Computed substitutions in a nanobody against a helix-turn-helix transcriptional regulator

The surface covered by the nanobody was a mixed one, made of several short helices and the loops between them, where greasy side chains lay beside charged and polar ones. It belongs to a helix-turn-helix transcriptional regulator, a member of a broad class of DNA-binding proteins. All structures and outcomes described here came from a structure prediction model; no binding was measured in any assay. Residues are numbered sequentially along each chain.

Target sequence: MPIIVDIDVMLAKRKMPVGVLAEKVGITPANLAVLKNGRAKAVRFTTLEALCEVLECQPGDLLRWESADRSHTATPSAGGPHPAVPSTQPTPLES

Starting nanobody sequence: QVQLQESGGGLVQAGGSLRLSCAASGSFGYIETIGWYRQAPGKQRELVAAIRGVSRIEYANSVKGRFTISRDNAANTVYLQMNSLKPEDTAVYYCNVKIDDFGGYEHDYWGQGTQVTVSS

Predicted starting complex, target first:
């Protein structure tokens, strides 16, 4: 399940265009898009530091973990009558 | 890959000034450190000035107060303003970048160097 560098929330909070972030950090918009689109295999702490400094945030504001199971929580069914079970799964989430 | 183009070296009298430029071009992730090193004949290469991250600046003690490093992020260019030059500043000055390539490695690139000669 991927870790995502999610800068969009902080860009919105700061009302900062993505091009302004790129210029202040010293990175091209294309390379910033590599981070946004999940194509980076890694990011160094120095890169996170630069993003945090310009966006005035913490690393936890930029890093998200997304579960693949959220996109597949609909009942899997074969064809024919699909018994939609109306029971809620008892999965209490602690956060 | 990164290509570094240095300019601005030359011959100058003691007490004079020079401004070095280094432009970075090519395909790279994030430049996490950019700066200047120098090497005089028969000596080891030494740090002169660097910008680490967005705003952290480091100078060698021997140049503090005389040299100023600055950066134009839109042009991917770093500058070294060298004032009050001394014969001891005579060296080849090298641009250096350290890059996060988003693949888990830091990559280290060097320019070809520009000669600075300070006559007494």
């Amino acid at each position: 399940m991927p870790i995502i560098v999610d800068i969009d929330v902080m860009l919105a909070k700061r009302k900062m265009p993505v091009g302004v972030l790129a210029e202040k950090v010293g990175i091209t918009p294309a390379n910033l898009a590599v981070l946004k689109n999940g194509r980076a295999k890694a990011v160094r702490f120095t890169t996170l530091e630069a993003l945090c400094e310009v966006l005035e945030c913490q690393p936890g504001d930029l890093l998200r973990w997304e579960s693949a199971d959220r996109s597949h929580t609909a009942t899997p069914s074969a064809g024919g009558p699909h018994p939609a079970v109306p029971s809620t799964q008892p999965t209490p989430l602690e956060s | 890959q990164v290509q570094l183009q240095e300019s601005g070296g030359g011959l100058v009298q003691a007490g004079g000034s020079l401004r070095l430029s280094c432009a970075a071009s090519g395909s790279f992730g994030y430049i996490e450190t950019i700066g200047w090193y120098r090497q005089a004949p028969g000596k080891q290469r030494e740090l002169v000035a660097a910008i680490r991250g967005v705003s952290r600046i480091e100078y060698a003690n021997s140049v503090k107060g005389r040299f100023t490093i600055s950066r134009d992020n839109a042009a991917n260019t770093v500058y070294l303003q060298m004032n009050s030059l001394k014969p001891e500043d005579t060296a080849v000055y090298y641009c250096n970048v350290k890059i996060d390539d988003f693949g888990g490695y830091e990559h280290d690139y060097w320019g070809q160097g520009t000669q600075v000669t300070v006559s007494s």

In the starting design, all three binder loops took part. In the first loop, the backbones of Phe28 and Gly29 hydrogen-bonded to target Asn31, Tyr30 lay against target Val25, Ile27, Thr47 and Ala50, and Glu32 formed a salt bridge with target Arg44 and a hydrogen bond to target Thr46. In the second loop, Val54 rested on target Ala50, Glu53 and Val54, Ser55 hydrogen-bonded to target Glu53, and Arg56 paired with target Glu49. In the third loop, Asp100 met target Arg44 and Thr47, Phe102 filled a greasy pocket of target Val34, Leu35 and Ala40 beside Asn31, and Glu106 formed a second salt bridge with target Arg44. Framework residue Asn73 touched target Gly26 and hydrogen-bonded to the backbone of target Glu23.

The first mutant, I31E/E106S, scored far below the starting design, which remained the current lead. Ile31, in the first loop, had no lasting contact with the target, whereas Glu106, in the third, had paired with target Arg44. The model found no dependable placement for the mutant. Putting a charge in place of a greasy side chain at position 31 may have contributed, but the two substitutions were not separated.

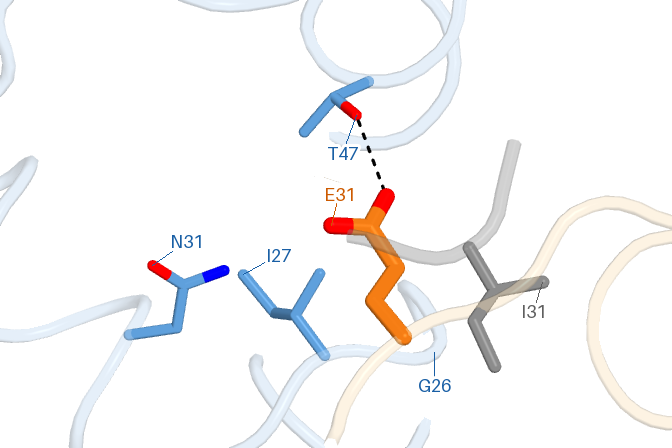
Close-up of I31E, with the old side chain in gray, the new one in orange and target residues Gly26, Ile27, Asn31 and Thr47 in blue. Dashes in these pictures mark polar contacts in a single prediction; a bond that most other predictions lack is treated as absent in the text.

Y105N, in the third loop, scored above the starting design and became the current lead. Tyr105 had only grazed target Arg44, and Asn105 did no more. The one recorded gain was elsewhere, where binder Tyr30 now also lay against target Gly26. These contacts do not clearly explain the improvement.

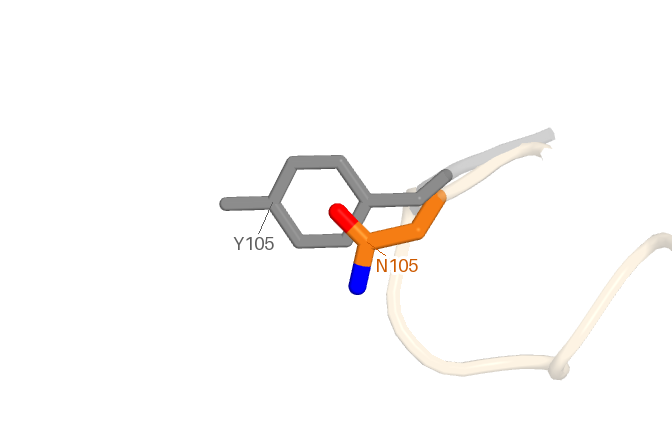
Close-up of Y105N, with no target residue near enough to be drawn.

The mutant G53Q/D100G, built on that lead, was predicted to bind far more weakly, and the lead stood. Gly53, in the second loop, had made slight contact with target Thr46. Asp100, in the third, had touched target Arg44, hydrogen-bonded to its backbone and also hydrogen-bonded to target Thr47. Glycine has no side chain with which to do any of this, and losing the negative charge beside an arginine probably hurt. No reliable placement was predicted, and the share owed to G53Q is unknown.

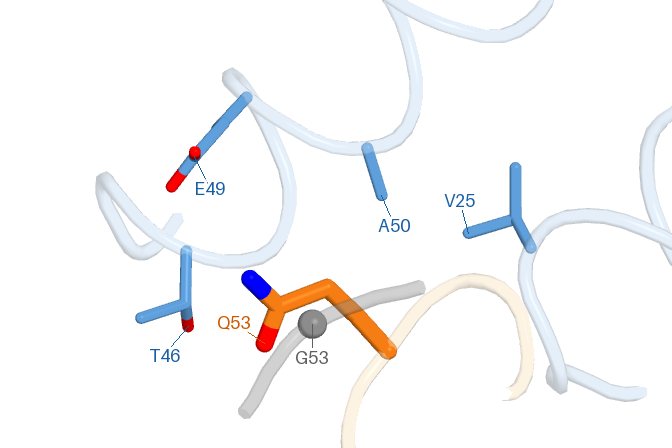
Close-up of G53Q, with target residues Val25, Thr46, Glu49 and Ala50.

I57K, at the end of the second loop, scored level with the current lead and was not carried forward. Neither the isoleucine nor the lysine held a lasting contact with the target. The unchanged score is consistent with a side chain that lies outside the working interface.

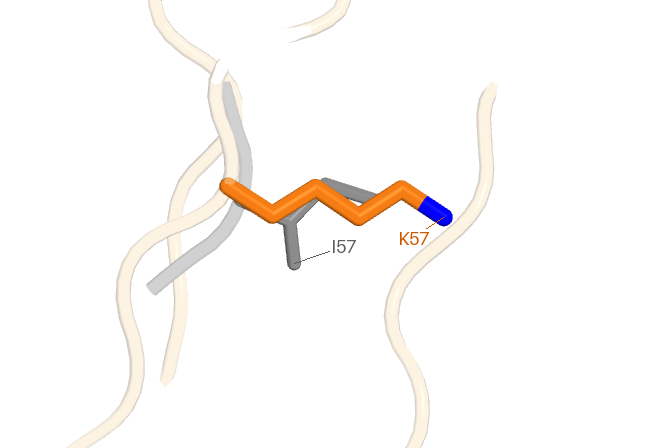
Close-up of I57K, with no target residue near enough to be drawn.

S55I, in the second loop, was predicted to impair binding, and the current lead was kept. Ser55 had hydrogen-bonded to target Glu53, while Ile55 only brushed it. Binder Val54 also lost its packing on Glu53, and Asn73 lost a hydrogen bond to the backbone of target Lys24, although Glu32 gained one to target Thr46. The likely reason is that isoleucine's greasy side chain cannot hydrogen-bond to a glutamate.

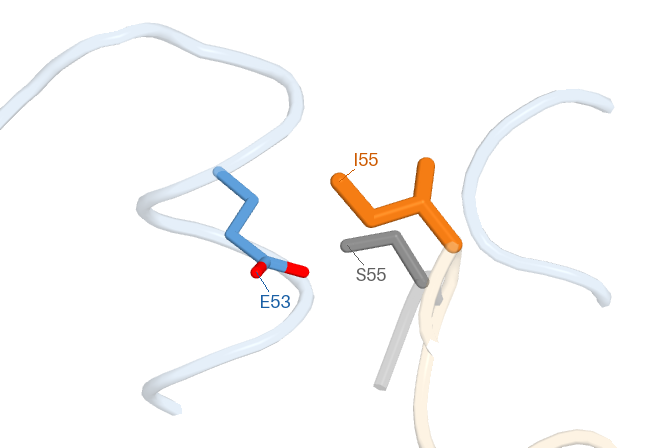
Close-up of S55I, with target residue Glu53.

G29K/F102M scored far below the current lead, which did not change. The backbone of Gly29 had hydrogen-bonded to target Asn31. Phe102 had sat among target Ile27, Asn31, Val34, Leu35 and Ala40, its backbone bonded to those of target Lys41 and Ala42. The model could not place the mutant with confidence. Methionine is greasy but lacks phenylalanine's flat ring, which may have left the pocket poorly filled; the lysine could equally have played a part.

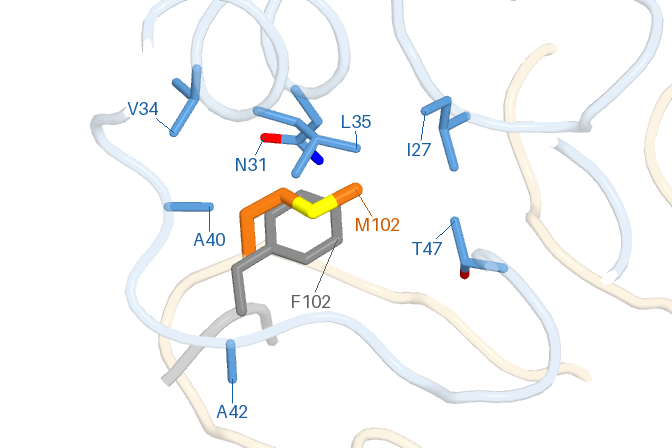
Close-up of F102M, with target residues Ile27, Asn31, Val34, Leu35, Ala40, Ala42 and Thr47.

With Y30E/G103T, predicted binding became far weaker, and the current lead was retained. Tyr30, in the first loop, had lain across target Val25, Gly26, Ile27, Thr47 and Ala50, while Gly103, in the third, had lightly touched target Lys41 and Ala42. No trustworthy placement emerged. A negative charge among largely greasy neighbors is a plausible cause, though G103T was changed at the same time.

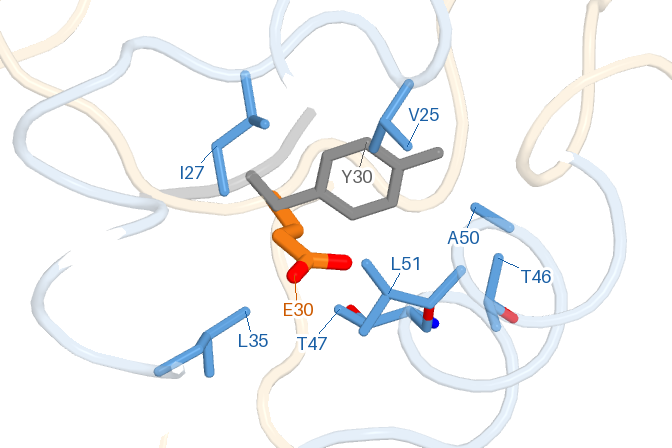
Close-up of Y30E, laid onto the earlier design's pose, with target residues Val25, Ile27, Leu35, Thr46, Thr47, Ala50 and Leu51.

The mutant G29N/D100K also scored far below the current lead and was set aside. At position 100, a lysine replaced the aspartate that had faced target Arg44 and Thr47; at position 29, an asparagine replaced the glycine whose backbone bonded to target Asn31. The model again gave no firm placement. Two positive charges repel, so Lys100 near Arg44 was probably unfavorable, but the effect of G29N cannot be isolated.

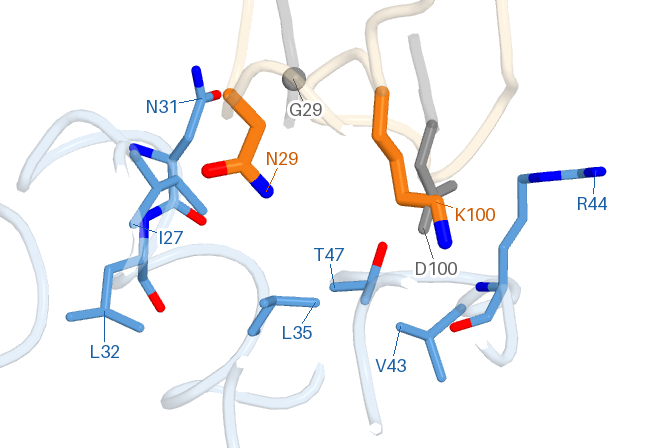
Close-up of G29N and D100K, laid onto the earlier design's pose, with target residues Ile27, Asn31, Leu32, Leu35, Val43, Arg44 and Thr47.

G29D/G103D was predicted to bind more tightly than the current lead and replaced it. Asp29 kept the backbone hydrogen bond to target Asn31, and Asp103 formed a new salt bridge with target Lys41. Elsewhere, Glu32 gained a hydrogen bond to target Thr46 and Arg56 packed on target Glu49, while Tyr30 lost its contact with Ala50 and Asn73 its bond to the backbone of Glu23. The attraction between Asp103 and Lys41 offers a reasonable explanation, but the pair was tested only together.

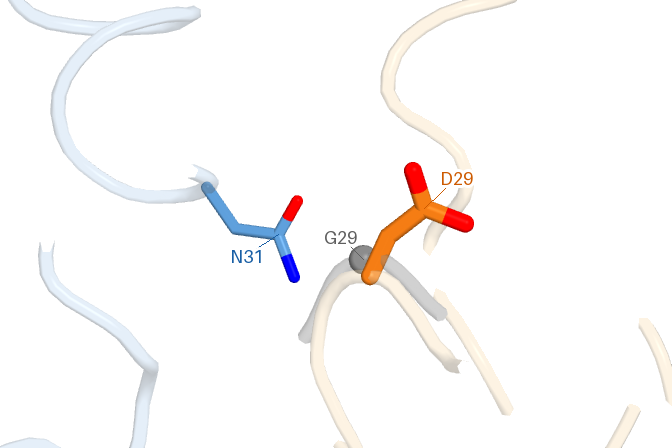
Close-up of G29D, with target residue Asn31.

E32D/R52Y scored above that design and became the current lead in turn. Asp32, in the first loop, kept the packing on target Arg44 and Thr46 and the salt bridge with Arg44, while its hydrogen bond moved from Thr46 to Thr47. In the second loop, Tyr52 touched target Thr46 and Glu49 as lightly as Arg52 had. With so little altered, the contacts do not account for the gain or show which substitution mattered.

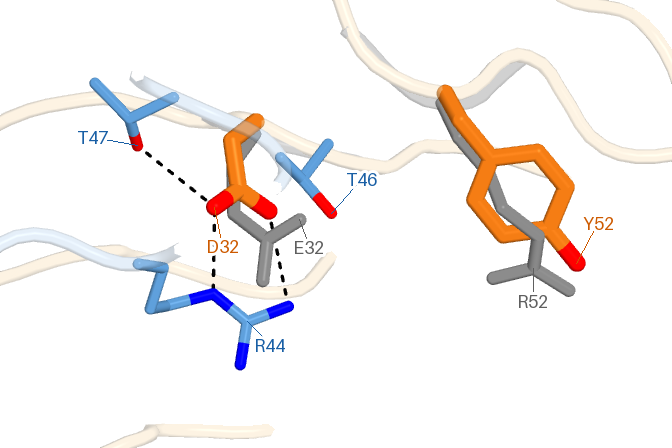
Close-up of E32D and R52Y, with target residues Arg44, Thr46 and Thr47.

Y30F/F102W scored far below the current lead, which was kept. Phe30 still lay against target Val25, Ile27 and Thr47 and regained Ala50, but lost the tyrosine's hydrogen bond to the backbone of Val25. Trp102 kept its greasy neighbors and backbone bonds, and added contacts with target Val43 and Thr47 and a hydrogen bond to the backbone of Asn31. Asp29 now packed on Asn31, but the salt bridge between Asp103 and Lys41 disappeared. Tryptophan's greater bulk may have disturbed its surroundings, yet the contacts alone do not explain so large a drop.

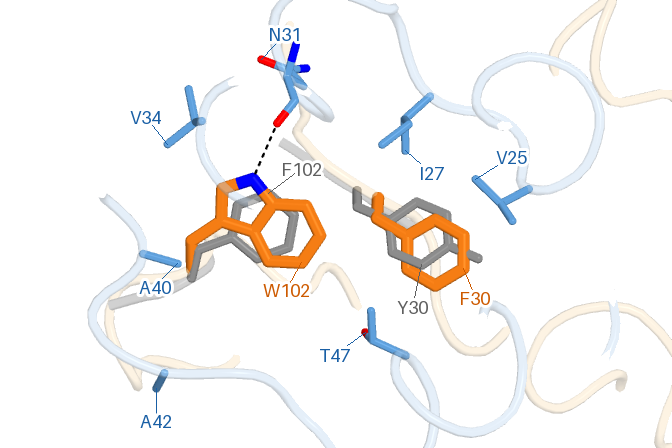
Close-up of Y30F and F102W, with target residues Val25, Ile27, Asn31, Val34, Ala40, Ala42 and Thr47.

The mutant S55H/F102V was predicted to bind far more weakly, leaving the current lead in place. Ser55 had been hydrogen-bonded to target Glu53, and Phe102 had been seated against target Ile27, Val34, Leu35 and Ala40. No convincing placement was found. Valine is much smaller than phenylalanine and has no ring, so it probably filled the pocket poorly, but S55H may have added to the loss.

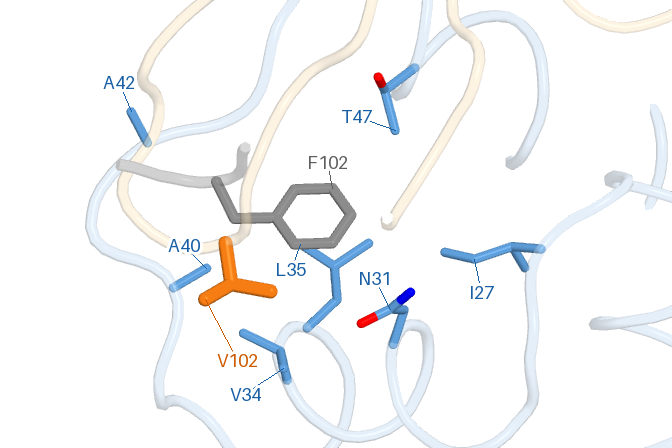
Close-up of F102V, laid onto the earlier design's pose, with target residues Ile27, Asn31, Val34, Leu35, Ala40, Ala42 and Thr47.

T33L, a single substitution at the end of the first loop, scored far below the current lead and was not adopted. Thr33 had made only slight contact with target Arg44 and Thr46, yet the model lost confidence in the whole placement once leucine took its position. A larger, greasy side chain may suit this charged and polar neighborhood badly, although such modest contacts would not have foretold so large an effect.

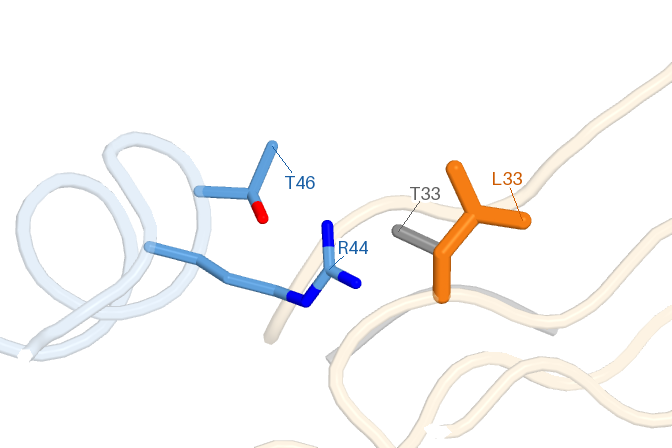
Close-up of T33L, with target residues Arg44 and Thr46.

D32S/Y52H scored below the current lead, which stayed as it was. Ser32 merely grazed target Thr46, having lost the salt bridge with Arg44 and the hydrogen bond to Thr47, and His52 held no lasting contact. Tyr30 and Asp100 lost their hydrogen bonds to the backbones of target Val25 and Arg44, and Arg56 no longer packed on Glu49. There were gains too: Tyr30 on target Ala50, binder Val54 on target Val54, and Asn73 to the backbone of Glu23. The loss of negative charge opposite Arg44 probably weighed most, but Y52H was not tested apart.

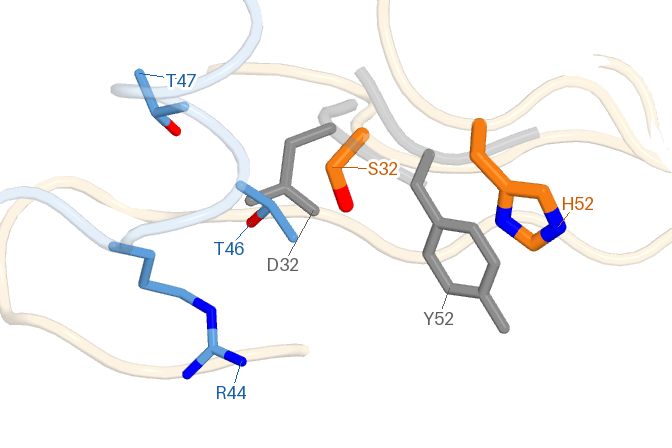
Close-up of D32S and Y52H, with target residues Arg44, Thr46 and Thr47.

D100Y, made alone in the third loop, was predicted to impair binding severely, and the current lead was retained. Asp100 had packed on target Val43 and Arg44, with hydrogen bonds to the backbone of Arg44 and to Thr47. With tyrosine there, no placement could be trusted. Tyrosine is bulky and uncharged, so it could not replace the aspartate's attraction to Arg44.

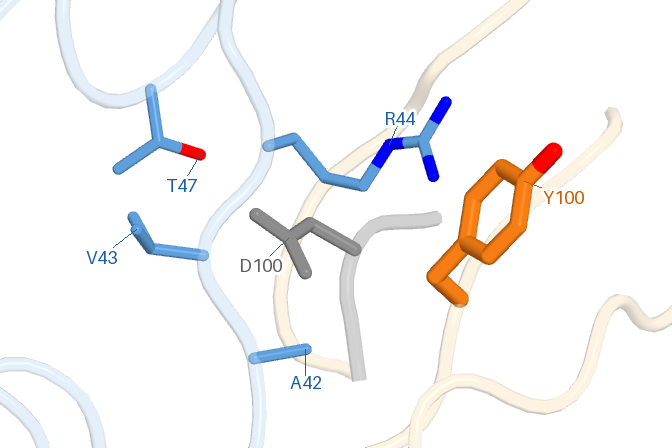
Close-up of D100Y, with target residues Ala42, Val43, Arg44 and Thr47.

K98R, at the start of the third loop, scored about the same as the current lead and was not carried forward. Lys98 had just reached target Arg44; Arg98 had no lasting contact, and Asp32 lost its hydrogen bond to target Thr47. The substitution preserved the positive charge, which may be why so little changed.

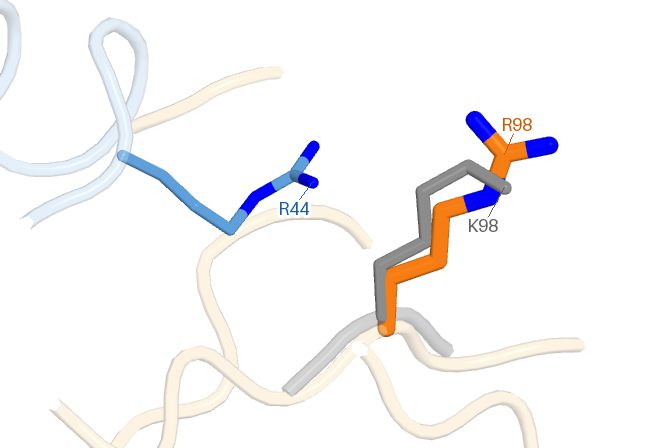
Close-up of K98R, with target residue Arg44.

E106D, near the end of the third loop, likewise left the score essentially unchanged, and the current lead stood. Glu106 had packed on target Arg44 and formed a salt bridge with it, whereas the shorter Asp106 held no lasting contact. The lost salt bridge evidently mattered little to the prediction, perhaps because other acidic binder residues also faced Arg44.

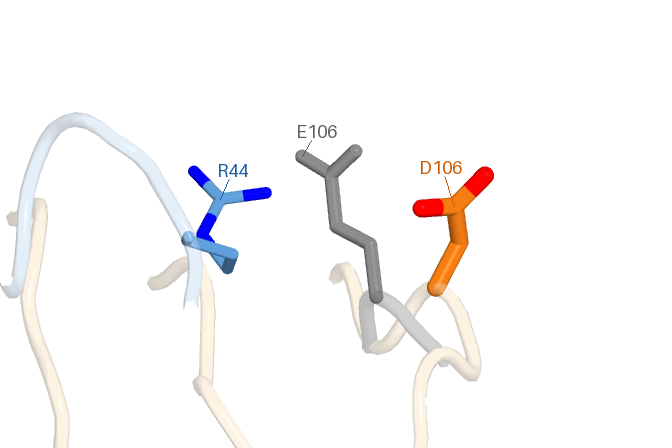
Close-up of E106D, with target residue Arg44.

D100S scored far below the current lead, which was unchanged. Serine is small and polar and can still hydrogen-bond, but it carries no charge. The contacts of Asp100 with target Val43, Arg44 and Thr47 were not recovered in any dependable placement. The missing negative charge beside Arg44 is the likeliest reason.

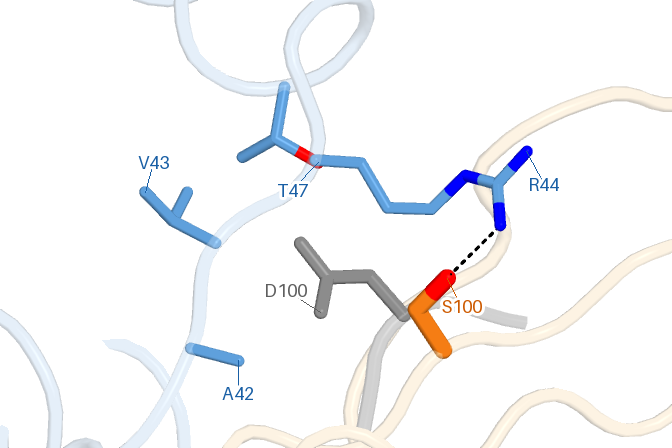
Close-up of D100S, with target residues Ala42, Val43, Arg44 and Thr47.

F102Y/D103L was predicted to bind far more weakly than the current lead and was rejected. Phe102 had occupied the pocket of target Ile27, Val34, Leu35 and Ala40, and Asp103 had paired with target Lys41. The model offered no secure placement. Leucine cannot form a salt bridge with lysine, which may explain part of the loss, but tyrosine's added hydroxyl in a greasy pocket may also have counted.

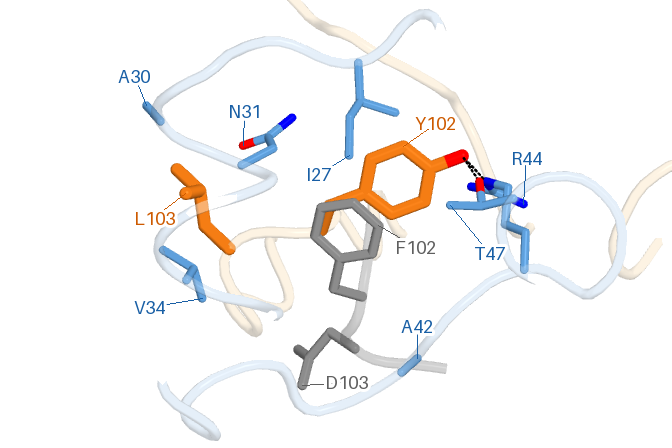
Close-up of F102Y and D103L, with target residues Ile27, Ala30, Asn31, Val34, Ala42, Arg44 and Thr47.

The best design overall was therefore the lead established by E32D/R52Y, which also carried Y105N and G29D/G103D. It scored far above the starting design, and its interface was predicted with confidence.

Final nanobody sequence: QVQLQESGGGLVQAGGSLRLSCAASGSFDYIDTIGWYRQAPGKQRELVAAIYGVSRIEYANSVKGRFTISRDNAANTVYLQMNSLKPEDTAVYYCNVKIDDFDGNEHDYWGQGTQVTVSS

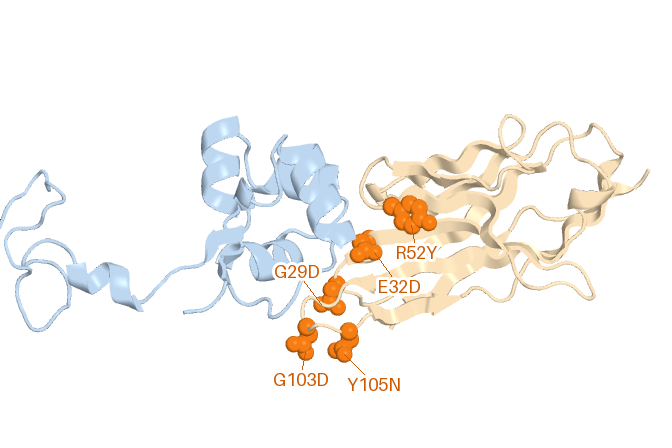
The whole final complex, with the target in pale blue, the binder in pale orange and the side chains that differ from the start shown as orange spheres.

Taken together, the predictions favor a binder that sets negative charge against target Arg44 and a greasy ring into the neighboring pocket. Position 100 gave the clearest lesson: aspartate was strongly preferred, and tyrosine or serine alone was enough to cause a large loss, while glycine and lysine fell just as far in pairs. At position 32, either acid served, and serine accompanied a loss. Position 106 was more forgiving, since its salt bridge could vanish at no predicted cost. At position 102, phenylalanine was favored over methionine, valine, tryptophan and tyrosine, though each was tested beside another substitution. Tyrosine at position 30 is best kept, with the same reservation. Position 33 favored threonine over leucine, and position 55 favored a serine able to hydrogen-bond with target Glu53 over isoleucine. An aspartate at position 103, facing target Lys41, looked helpful, but its benefit was never separated from that of G29D. Asparagine at position 105 was preferred to tyrosine for reasons the contacts do not show, while positions 57 and 98 tolerated the one change tried at each. The substitutions to avoid are those that remove the acid at position 100 and, more tentatively, those that put a charge at position 30 or reshape the side chain at position 102.